Interviewer: The target is a putative PepSY-like beta-lactamase inhibitor: MKKMMMLMVFLASAVLAFSATKGSEKPIPFEKLPKMAQEFIHTHFKGVKVVKCEVESPWTQFDVRMANGYELEFDRAGNWTEIQKEKGGISSSILGVLPQRSYSYLQSNYSGVSVEKIERQKKGFKVSLNTQPEETEIHFSKDGRFLSKKVD

The starting nanobody is: EVQLLESGGGLVQPGGSLRLSCAASGFIFQEFRMSWVRQAPGKGPEWVSGIKYDGSDTYYADSVKGRFTISRDNSKNTLYLQMNSLRAEDTAVYYCARGPYADKKKLRKYRGQGTLVTVSS

This is the structural model for those sequences.
């Protein structure tokens, strides 16, 4: 992508996405992750080896792969933006990062169904459930209220 | 970095067979579902087949059921698609993809560069 796009990113607008540029990912050591991302991993993944850390240009997203099959994404500030675990699903302790209302909704309506991915979005959260071959997505507001369901 | 490299495409006559392979690296292969997705010229992506982590469950689009067989070898980090009884409408670029096919954004992020299959007389 052009150097002018980096300048626009500094102006802190959500108008442009960096999704089109291939090959922007660079490996980094764990210590180069944002502090909050390091703390998140220490809190939730005690004793689990970090396989790889990468950063997307220009330092807008950090990707982490864990030896137990978790894949994590963090923003520049170190807030989680995506947590993915397909085999076995995301543990109940890690699902605690969702608002309590969302967790309660999942327990009430999808008891026994694995949550394979959670994503933080501007308007709330998206949760992906194990419903092969279809995928069920639940959208929650920022405060955890159910907004919609999509089955594909 | 997730890397998926498809191979085995080519030109084949109707009724023929091809076997596609996909070499995977940069992730713990056996922890993820894998899919084949194809894109014919001028059309959007079409999910073809999917397979669970250990190969125990396989899934197929109606258009290929009975003719295509998906498989995986977790010891070699490789995904396969055996394509039999090929038809002209199977002509497409075939992509190996990690994860569920319904997530169109992740299909673009976690797919290879593709291998061309042309079915023509």
């Amino acid at each position: 992508m052009k150097k002018m796009m980096m300048l626009m990113v500094f102006l802190a607008s959500a108008v442009l996405a960096f999704s089109a540029t291939k090959g922007s990912e660079k490996p980094i050591p764990f210590e180069k992750l944002p502090k909050m991302a390091q703390e998140f991993i220490h809190t939730h993944f005690k004793g689990v080896k970090v396989v790889k850390c990468e950063v997307e240009s220009p330092w807008t997203q950090f990707d982490v792969r864990m030896a137990n099959g978790y894949e994590l994404e963090f923003d520049r500030a170190g807030n989680w933006t995506e947590i993915q675990k397909e085999k076995g699903g995301i543990s109940s302790s890690i699902l605690g990062v969702l608002p309590q209302r969302s967790y309660s909704y999942l327990q009430s309506n999808y008891s026994g169904v694995s949550v394979e991915k959670i994503e933080r979005q501007k308007k709330g959260f998206k949760v992906s459930l194990n419903t092969q071959p279809e995928e069920t997505e639940i959208h929650f507001s920022k405060d955890g209220r159910f907004l919609s369901k999509k089955v594909d | 970095e997730v890397q998926l490299l498809e191979s085995g495409g080519g030109l084949v006559q109707p009724g023929g067979s091809l076997r596609l392979s996909c070499a995977a690296s940069g992730f713990i292969f056996q922890e993820f579902r894998m899919s084949w997705v194809r894109q014919a010229p001028g059309k959007g992506p079409e999910w073809v087949s999917g397979i669970k982590y250990d190969g125990s469950d396989t899934y197929y689009a109606d258009s290929v059921k009975g003719r295509f067989t998906i498989s995986r070898d977790n010891s070699k980090n490789t995904l396969y698609l055996q394509m039999n009884s090929l038809r002209a409408e199977d002509t497409a670029v075939y992509y190996c993809a990690r994860g569920p096919y319904a997530d169109k954004k992740k299909l673009r992020k976690y797919r290879g560069q593709g291998t061309l299959v042309t079915v023509s007389s």

Designer: All structures and outcomes here are computed predictions, not measurements, and real binding may differ.

Interviewer: Numbering each chain sequentially, the binder's Y53, in CDR2, rests against target K87. What happens to binding in the Y53->D variant?

Designer: It is predicted to go down, and the binder can no longer be placed reliably. Aspartate probably cannot replace the ring's packing against lysine, and it brings negative charge to a largely acidic surface. Y53 stays.

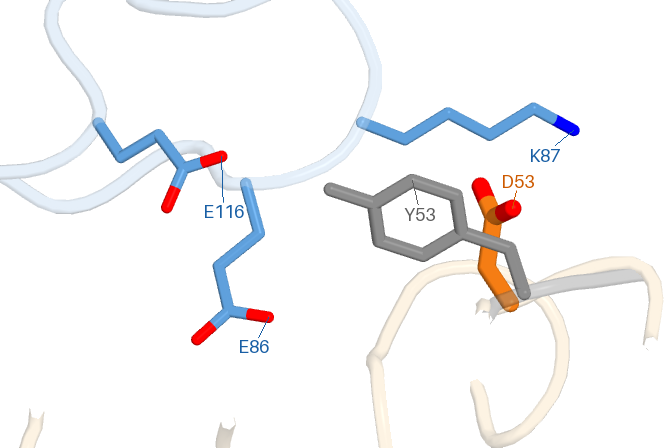
Y53->D laid onto the parent's pose near target E86, K87 and E116, with the old side chain gray, the new one orange and target residues blue. Here and below, any dashes link polar atoms that lie close in one sampled model; the text follows the consensus of the predictions, so the two can differ.

Interviewer: In CDR3, A102 sits against target E135 and D152. Which direction does binding move with A102->V?

Designer: Nowhere; predicted binding stays about flat. The pose shifts, and valine only grazes D152. Its short, branched side chain seems to add bulk without useful reach, so the parent sequence is unchanged.

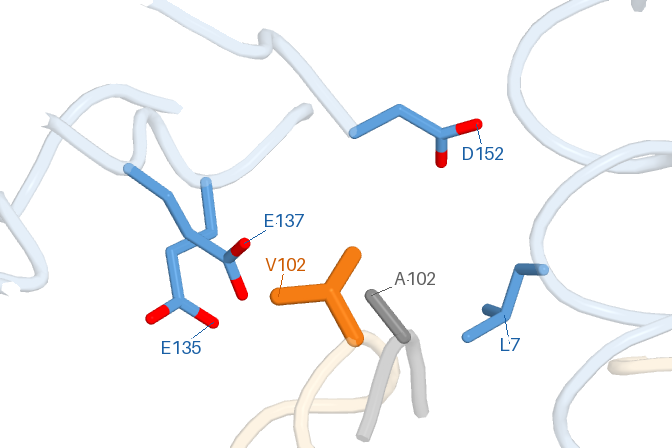
A102->V near target E135, E137 and D152, with the old binder laid onto the new pose.

Interviewer: Can you tell me whether A102->M, replacing that same alanine beside target E135 and D152, improves affinity?

Designer: Yes, predicted affinity improves. In a shifted pose, methionine lies against target E135, E137, K150 and D152, probably because its long, flexible chain can follow the surface. Binder K52 and Y59 gain hydrogen bonds to the target backbone, while binder E31 and P100 lose some packing. This becomes the parent sequence.

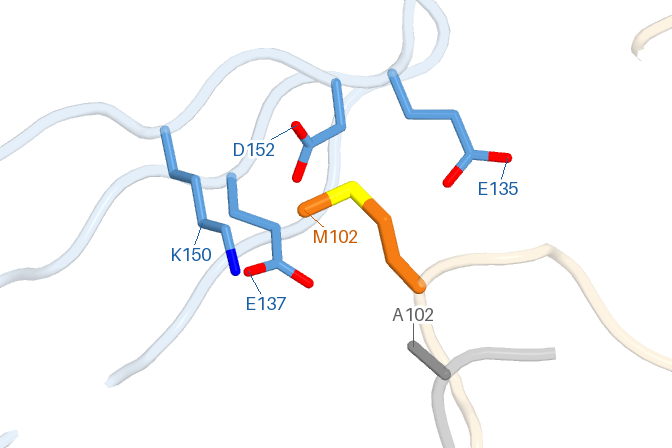
A102->M near target E135, E137, K150 and D152, with the old binder laid onto the new pose.

Interviewer: K109 in CDR3 touches target E25 and forms salt bridges with E56 and D63. K109->D: good idea or bad idea for binding?

Designer: Bad idea; computed binding drops sharply, and no dependable pose emerges. Reversing the charge likely turns attraction to this acidic patch into repulsion. The lysine stays.

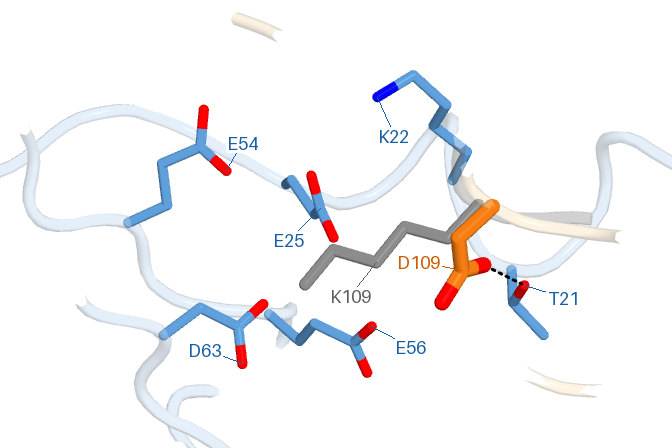
K109->D with target E25, E54, E56 and D63.

Interviewer: P100 in CDR3 just brushes target E86 and E135. Does binding rise after P100->G?

Designer: No, it is expected to stay flat. Glycine makes no lasting contact, though binder R33 gains a salt bridge to target E86. The proline ring apparently contributes little, and the parent sequence stands.

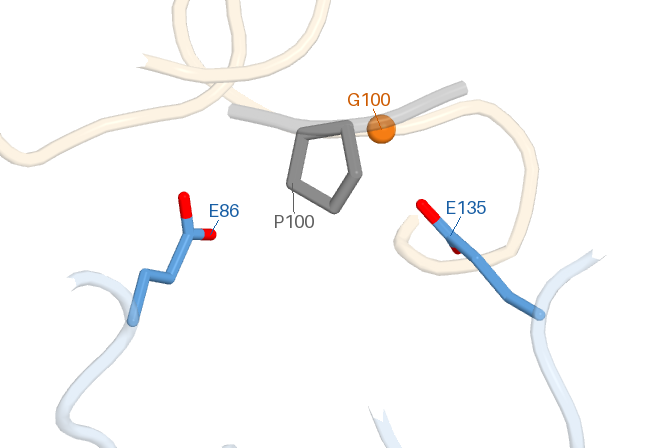
P100->G with target E86 and E135.

Interviewer: D57 in CDR2 grazes target Q132. In CDR3, P100 brushes target E86 and E135, and R108 has no stable partner. Is D57->H/P100->G/R108->F better, worse or a tie?

Designer: Better, as modelled. The pose shifts, histidine settles against target Q132 and P133, and neither G100 nor F108 holds a contact. Binder R33 gains the bridge to target E86, while hydrogen bonds to target N130 and Q84 disappear. The histidine ring's packing may help, but only P100->G has been isolated, as a tie, so no single mutation gets the credit. All three enter the parent sequence.

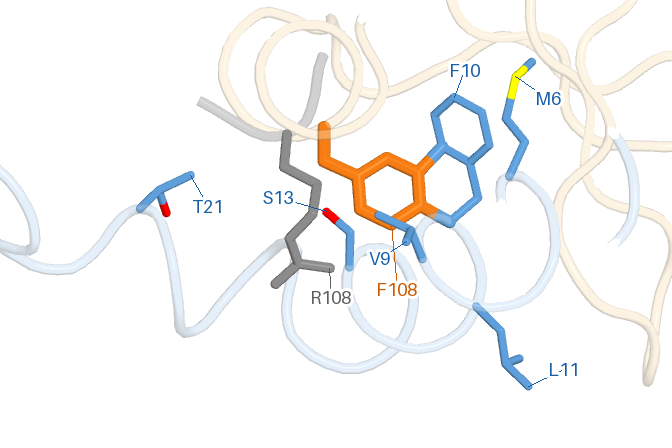
R108->F with target M6, F10, L11 and T21.

Interviewer: K106 in CDR3 forms salt bridges with target E73 and E82. What happens to binding in the K106->N variant?

Designer: The prediction is that it goes down. Asparagine hydrogen-bonds to target E82 and Q84, and binder K105 takes over the bridges. A short, neutral side chain seems a poor substitute among these acids, even with a neighbor's help. K106 is retained.

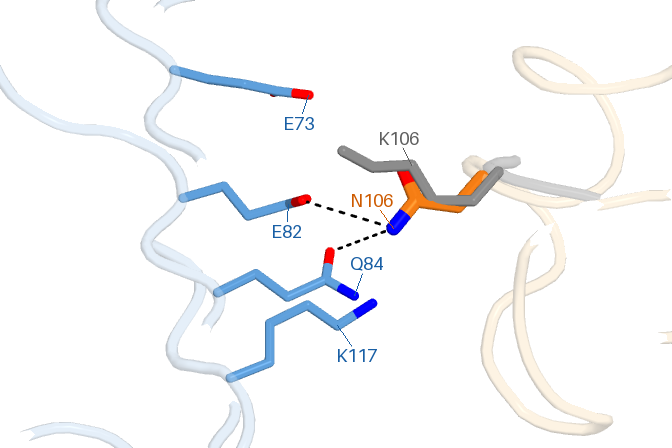
K106->N with target E73, E82, Q84 and K117.

Interviewer: F108 in CDR3 has no persistent target contact. Which direction does binding move with F108->P?

Designer: Steeply downward, in the prediction. Proline finds no partner either, but the pose shifts: binder K52 loses its hydrogen bonds to target N130 and T131, and binder H57 leaves target Q132. Proline restricts the backbone and lacks an amide hydrogen, so it may distort the loop. F108 stays.

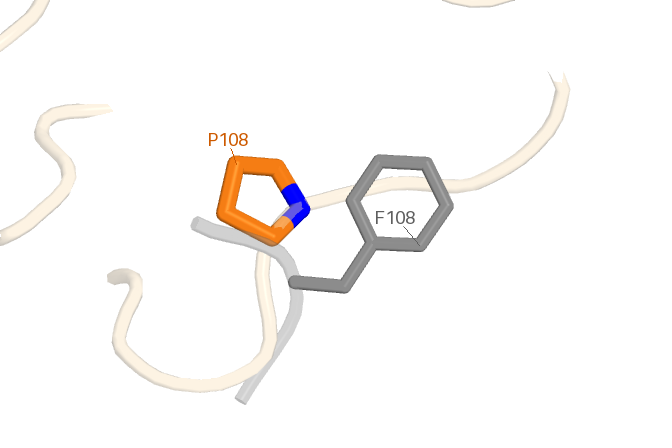
F108->P with the old binder laid onto the new pose and no target residue close enough to draw.

Interviewer: E31 in CDR1 lies against target K87. Can you tell me whether E31->K improves affinity?

Designer: No, predicted affinity drops a long way, with no trustworthy pose. Although much of the target site is acidic, this position faces K87 and nearby K85, which would likely repel another lysine. The glutamate remains.

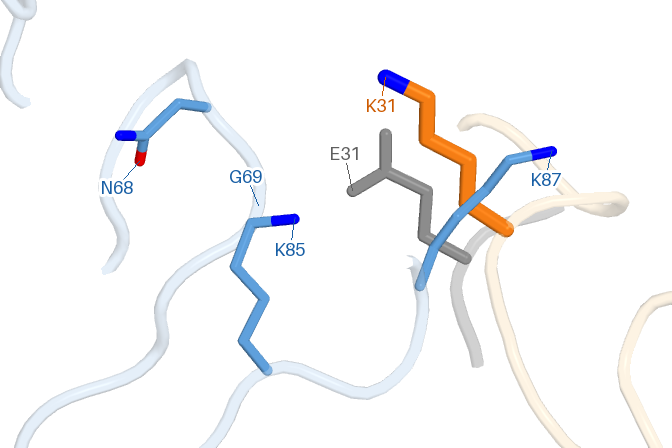
E31->K with target N68, G69, K85 and K87.

Interviewer: The backbone of G26 in CDR1 hydrogen-bonds to target R65. G26->P: good idea or bad idea?

Designer: Bad idea; modelled binding drops. Proline loses that bond and holds no other contact, and binder Y59 stops packing against target P133. Glycine probably allows a backbone shape that proline cannot adopt. G26 is kept.

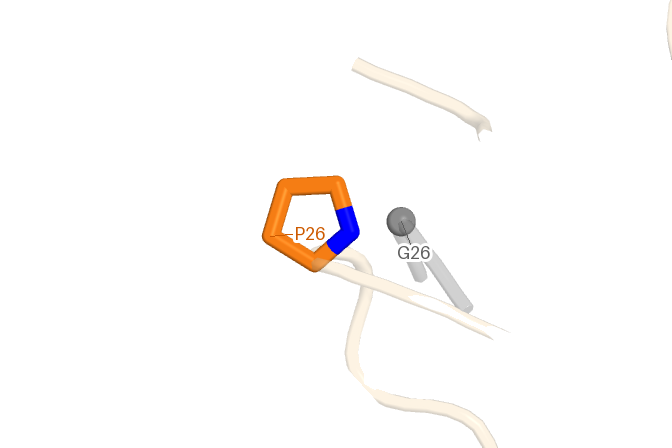
G26->P, with no target residue near enough to show.

Interviewer: K104 in CDR3 has no settled contact with the target. Determine whether binding rises after K104->M.

Designer: No, computed binding stays level. Methionine reaches target L7 and F10, but the binder loses a hydrogen bond to target T131 and packing against P133. The hydrophobic gain may simply offset those losses. The mutation is not carried forward.

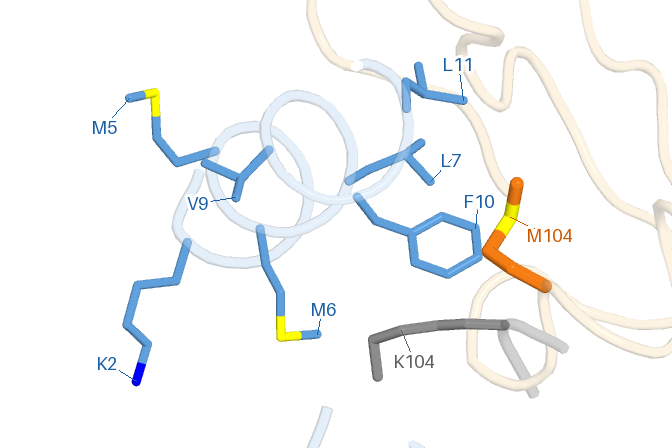
K104->M with target M6, L7, F10 and L11.

Interviewer: M102 in CDR3 lies across target E135, E137, K150 and D152. Tag the M102->L variant as better, worse or tie.

Designer: Worse, by prediction. Leucine keeps E137 and D152 but loses E135 and K150. Both side chains are hydrophobic, so methionine's unbranched reach likely makes the difference. It stays in the parent sequence.

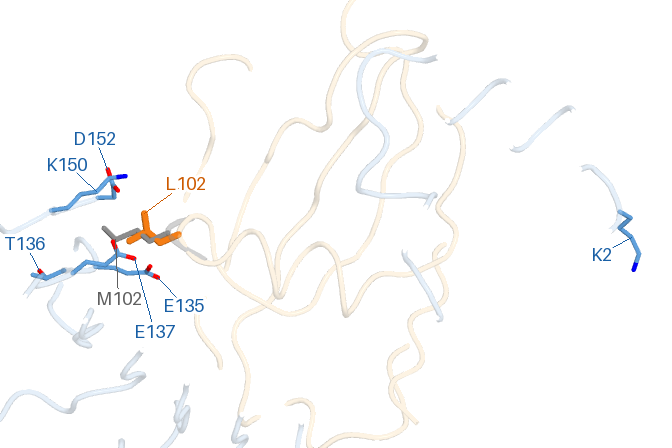
M102->L with target E135, E137, K150 and D152.

Interviewer: In CDR3, Y101 leans on target D152, while K104 and F108 lack steady partners. What happens to binding in the Y101->Q/K104->E/F108->Y variant?

Designer: It is expected to stay put. The pose shifts, glutamine only skims target D152, glutamate grazes target F10, and the new tyrosine meets target A17 and F18. Gains and losses may cancel, or each may be small. None of these mutations is adopted.

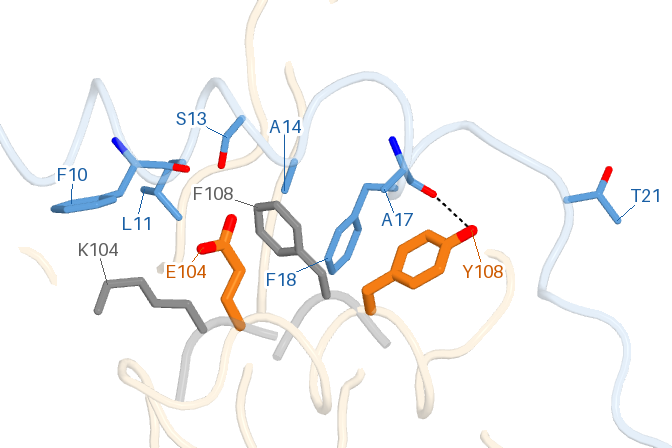
F108->Y and K104->E with target F10, A14, A17 and F18.

Interviewer: Y101->Q/M102->H/F108->I replaces the tyrosine on target D152, the methionine spanning target E135, E137, K150 and D152, and the unpartnered phenylalanine. Which direction does binding move?

Designer: Far downward, as predicted, with no reliable pose to read contacts from. Swapping methionine for a polar ring is a plausible cause, given how sensitive that position is to leucine, but this variant does not isolate it. The parent sequence holds.

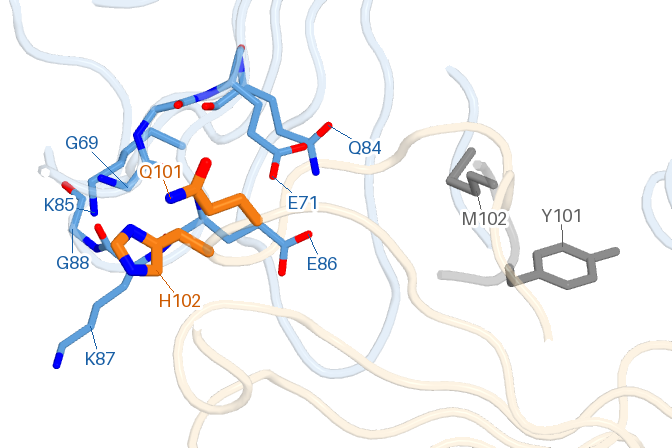
M102->H and Y101->Q laid onto the parent's pose, with target E71, K85, E86 and K87.

Interviewer: R33 in CDR1 bridges to target E86, E116 and E135, and its backbone bonds to E86. In CDR3, G100 has no partner and Y101 touches target D152. Does R33->K/G100->R/Y101->I improve affinity?

Designer: No, predicted affinity is steady. In a shifted pose, lysine keeps the backbone bond and the bridges to E116 and E135. The new arginine pairs with target E135 and E137 but sits near the like-charged target K117, and isoleucine hardly reaches D152. The added attraction may be spent offsetting repulsion and lost contacts. The parent sequence is unchanged.

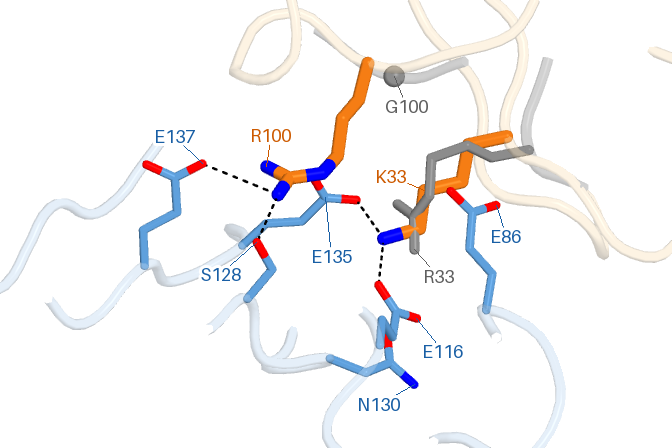
R33->K and G100->R with target E86, E116, S128, E135 and E137.

Interviewer: F108->I alone, at that CDR3 position without a stable contact: good idea or bad idea?

Designer: Neither, really. Modelled binding holds steady. Isoleucine touches target F18 and T21, while binder R111 comes near the like charge of target K22. The position seems tolerant of bulky side chains that leave the backbone unconstrained. F108 remains.

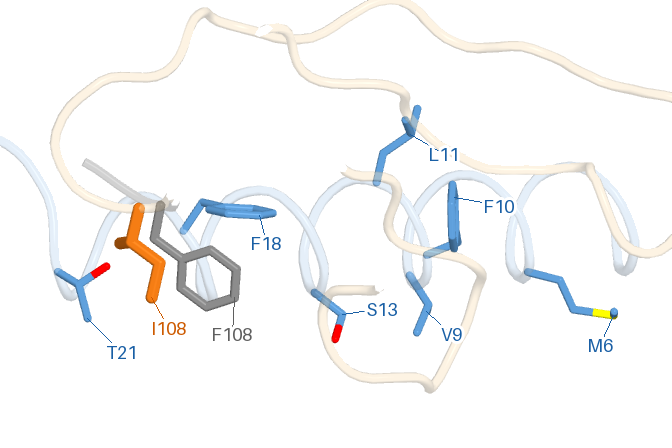
F108->I with target F10, L11, F18 and T21.

Interviewer: K52 in CDR2 hydrogen-bonds to target N130 and the backbone of T131. Binder M102 covers target E135, E137, K150 and D152, and binder F108 has no firm contact. Does binding rise after K52->N/M102->F/F108->M?

Designer: No, it is predicted to fall heavily, leaving no credible pose. Asparagine may be too short to keep the hydrogen bonds, and a rigid phenyl ring may not fit where methionine does, but the effects cannot be separated. None is carried forward.

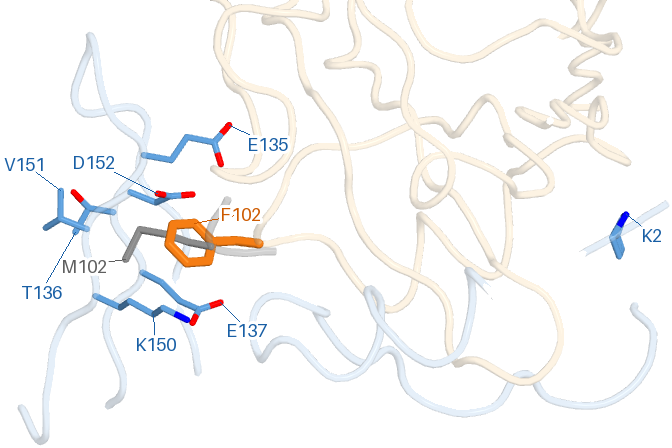
M102->F with target E135, E137, K150 and D152.

Interviewer: Y59 in CDR2 rests on target P133 and hydrogen-bonds to its backbone. Is the Y59->R variant better, worse or a tie?

Designer: Better, in the prediction. Arginine bonds to the backbone of target D152, and the backbones of binder Y101 and M102 gain hydrogen bonds to target E135, although binder G26 loses its bond to target R65. A long, positive side chain plausibly suits this acidic region and helps CDR3 settle. This becomes the parent sequence.

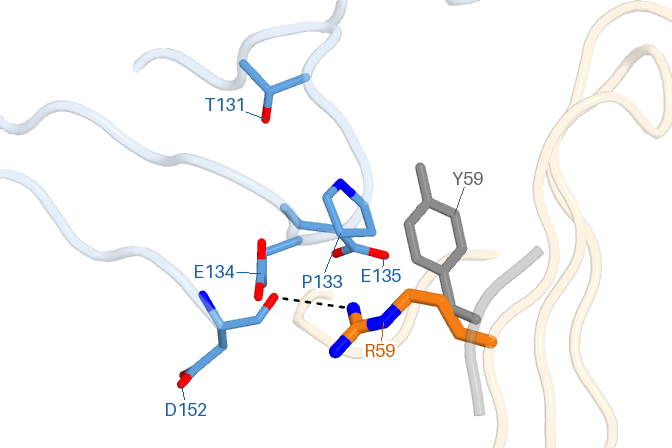
Y59->R with target P133, E134, E135 and D152.

Interviewer: Which design ranks best overall?

Designer: The one carrying D57->H/Y59->R/P100->G/A102->M/R108->F, predicted to bind far better than the start, with a confidently modelled interface: EVQLLESGGGLVQPGGSLRLSCAASGFIFQEFRMSWVRQAPGKGPEWVSGIKYDGSHTRYADSVKGRFTISRDNSKNTLYLQMNSLRAEDTAVYYCARGGYMDKKKLFKYRGQGTLVTVSS

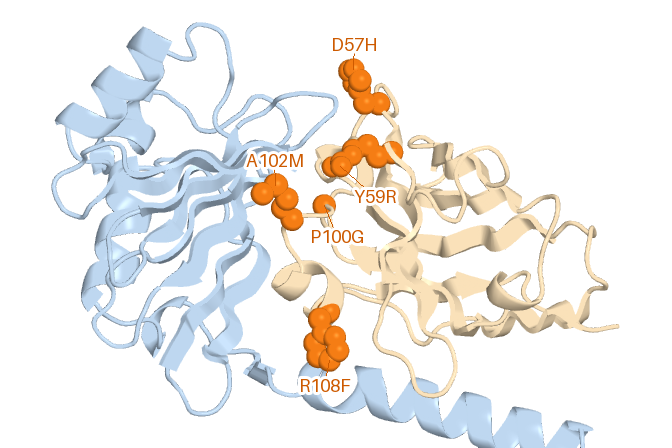
The final complex, with the target pale blue, the binder pale orange and side chains that differ from the start as orange spheres.

Interviewer: What does this target want from a binder?

Designer: The predictions favor positive side chains facing its acids: binder R33 at target E86 and E116, R98 at E71, K106 at E73 and E82, and K109 at E25, E56 and D63. Its lysines call for different partners, with binder E31 pairing with target K85, D103 pairing with K117, and the Y53 ring lying against K87.

They also favor a long, flexible methionine at binder position 102 and arginine at 59, with binder K52 and H57 engaging the target loop around Q132. Binder positions 100, 101 and 104 appear more forgiving, as does 108 apart from proline.

They disfavor reversing the binder's charge at 31 or 109, asparagine at 106, aspartate at 53, shorter or branched replacements for methionine at 102, and proline at 26 or 108, where backbone shape seems to matter even without a side-chain contact.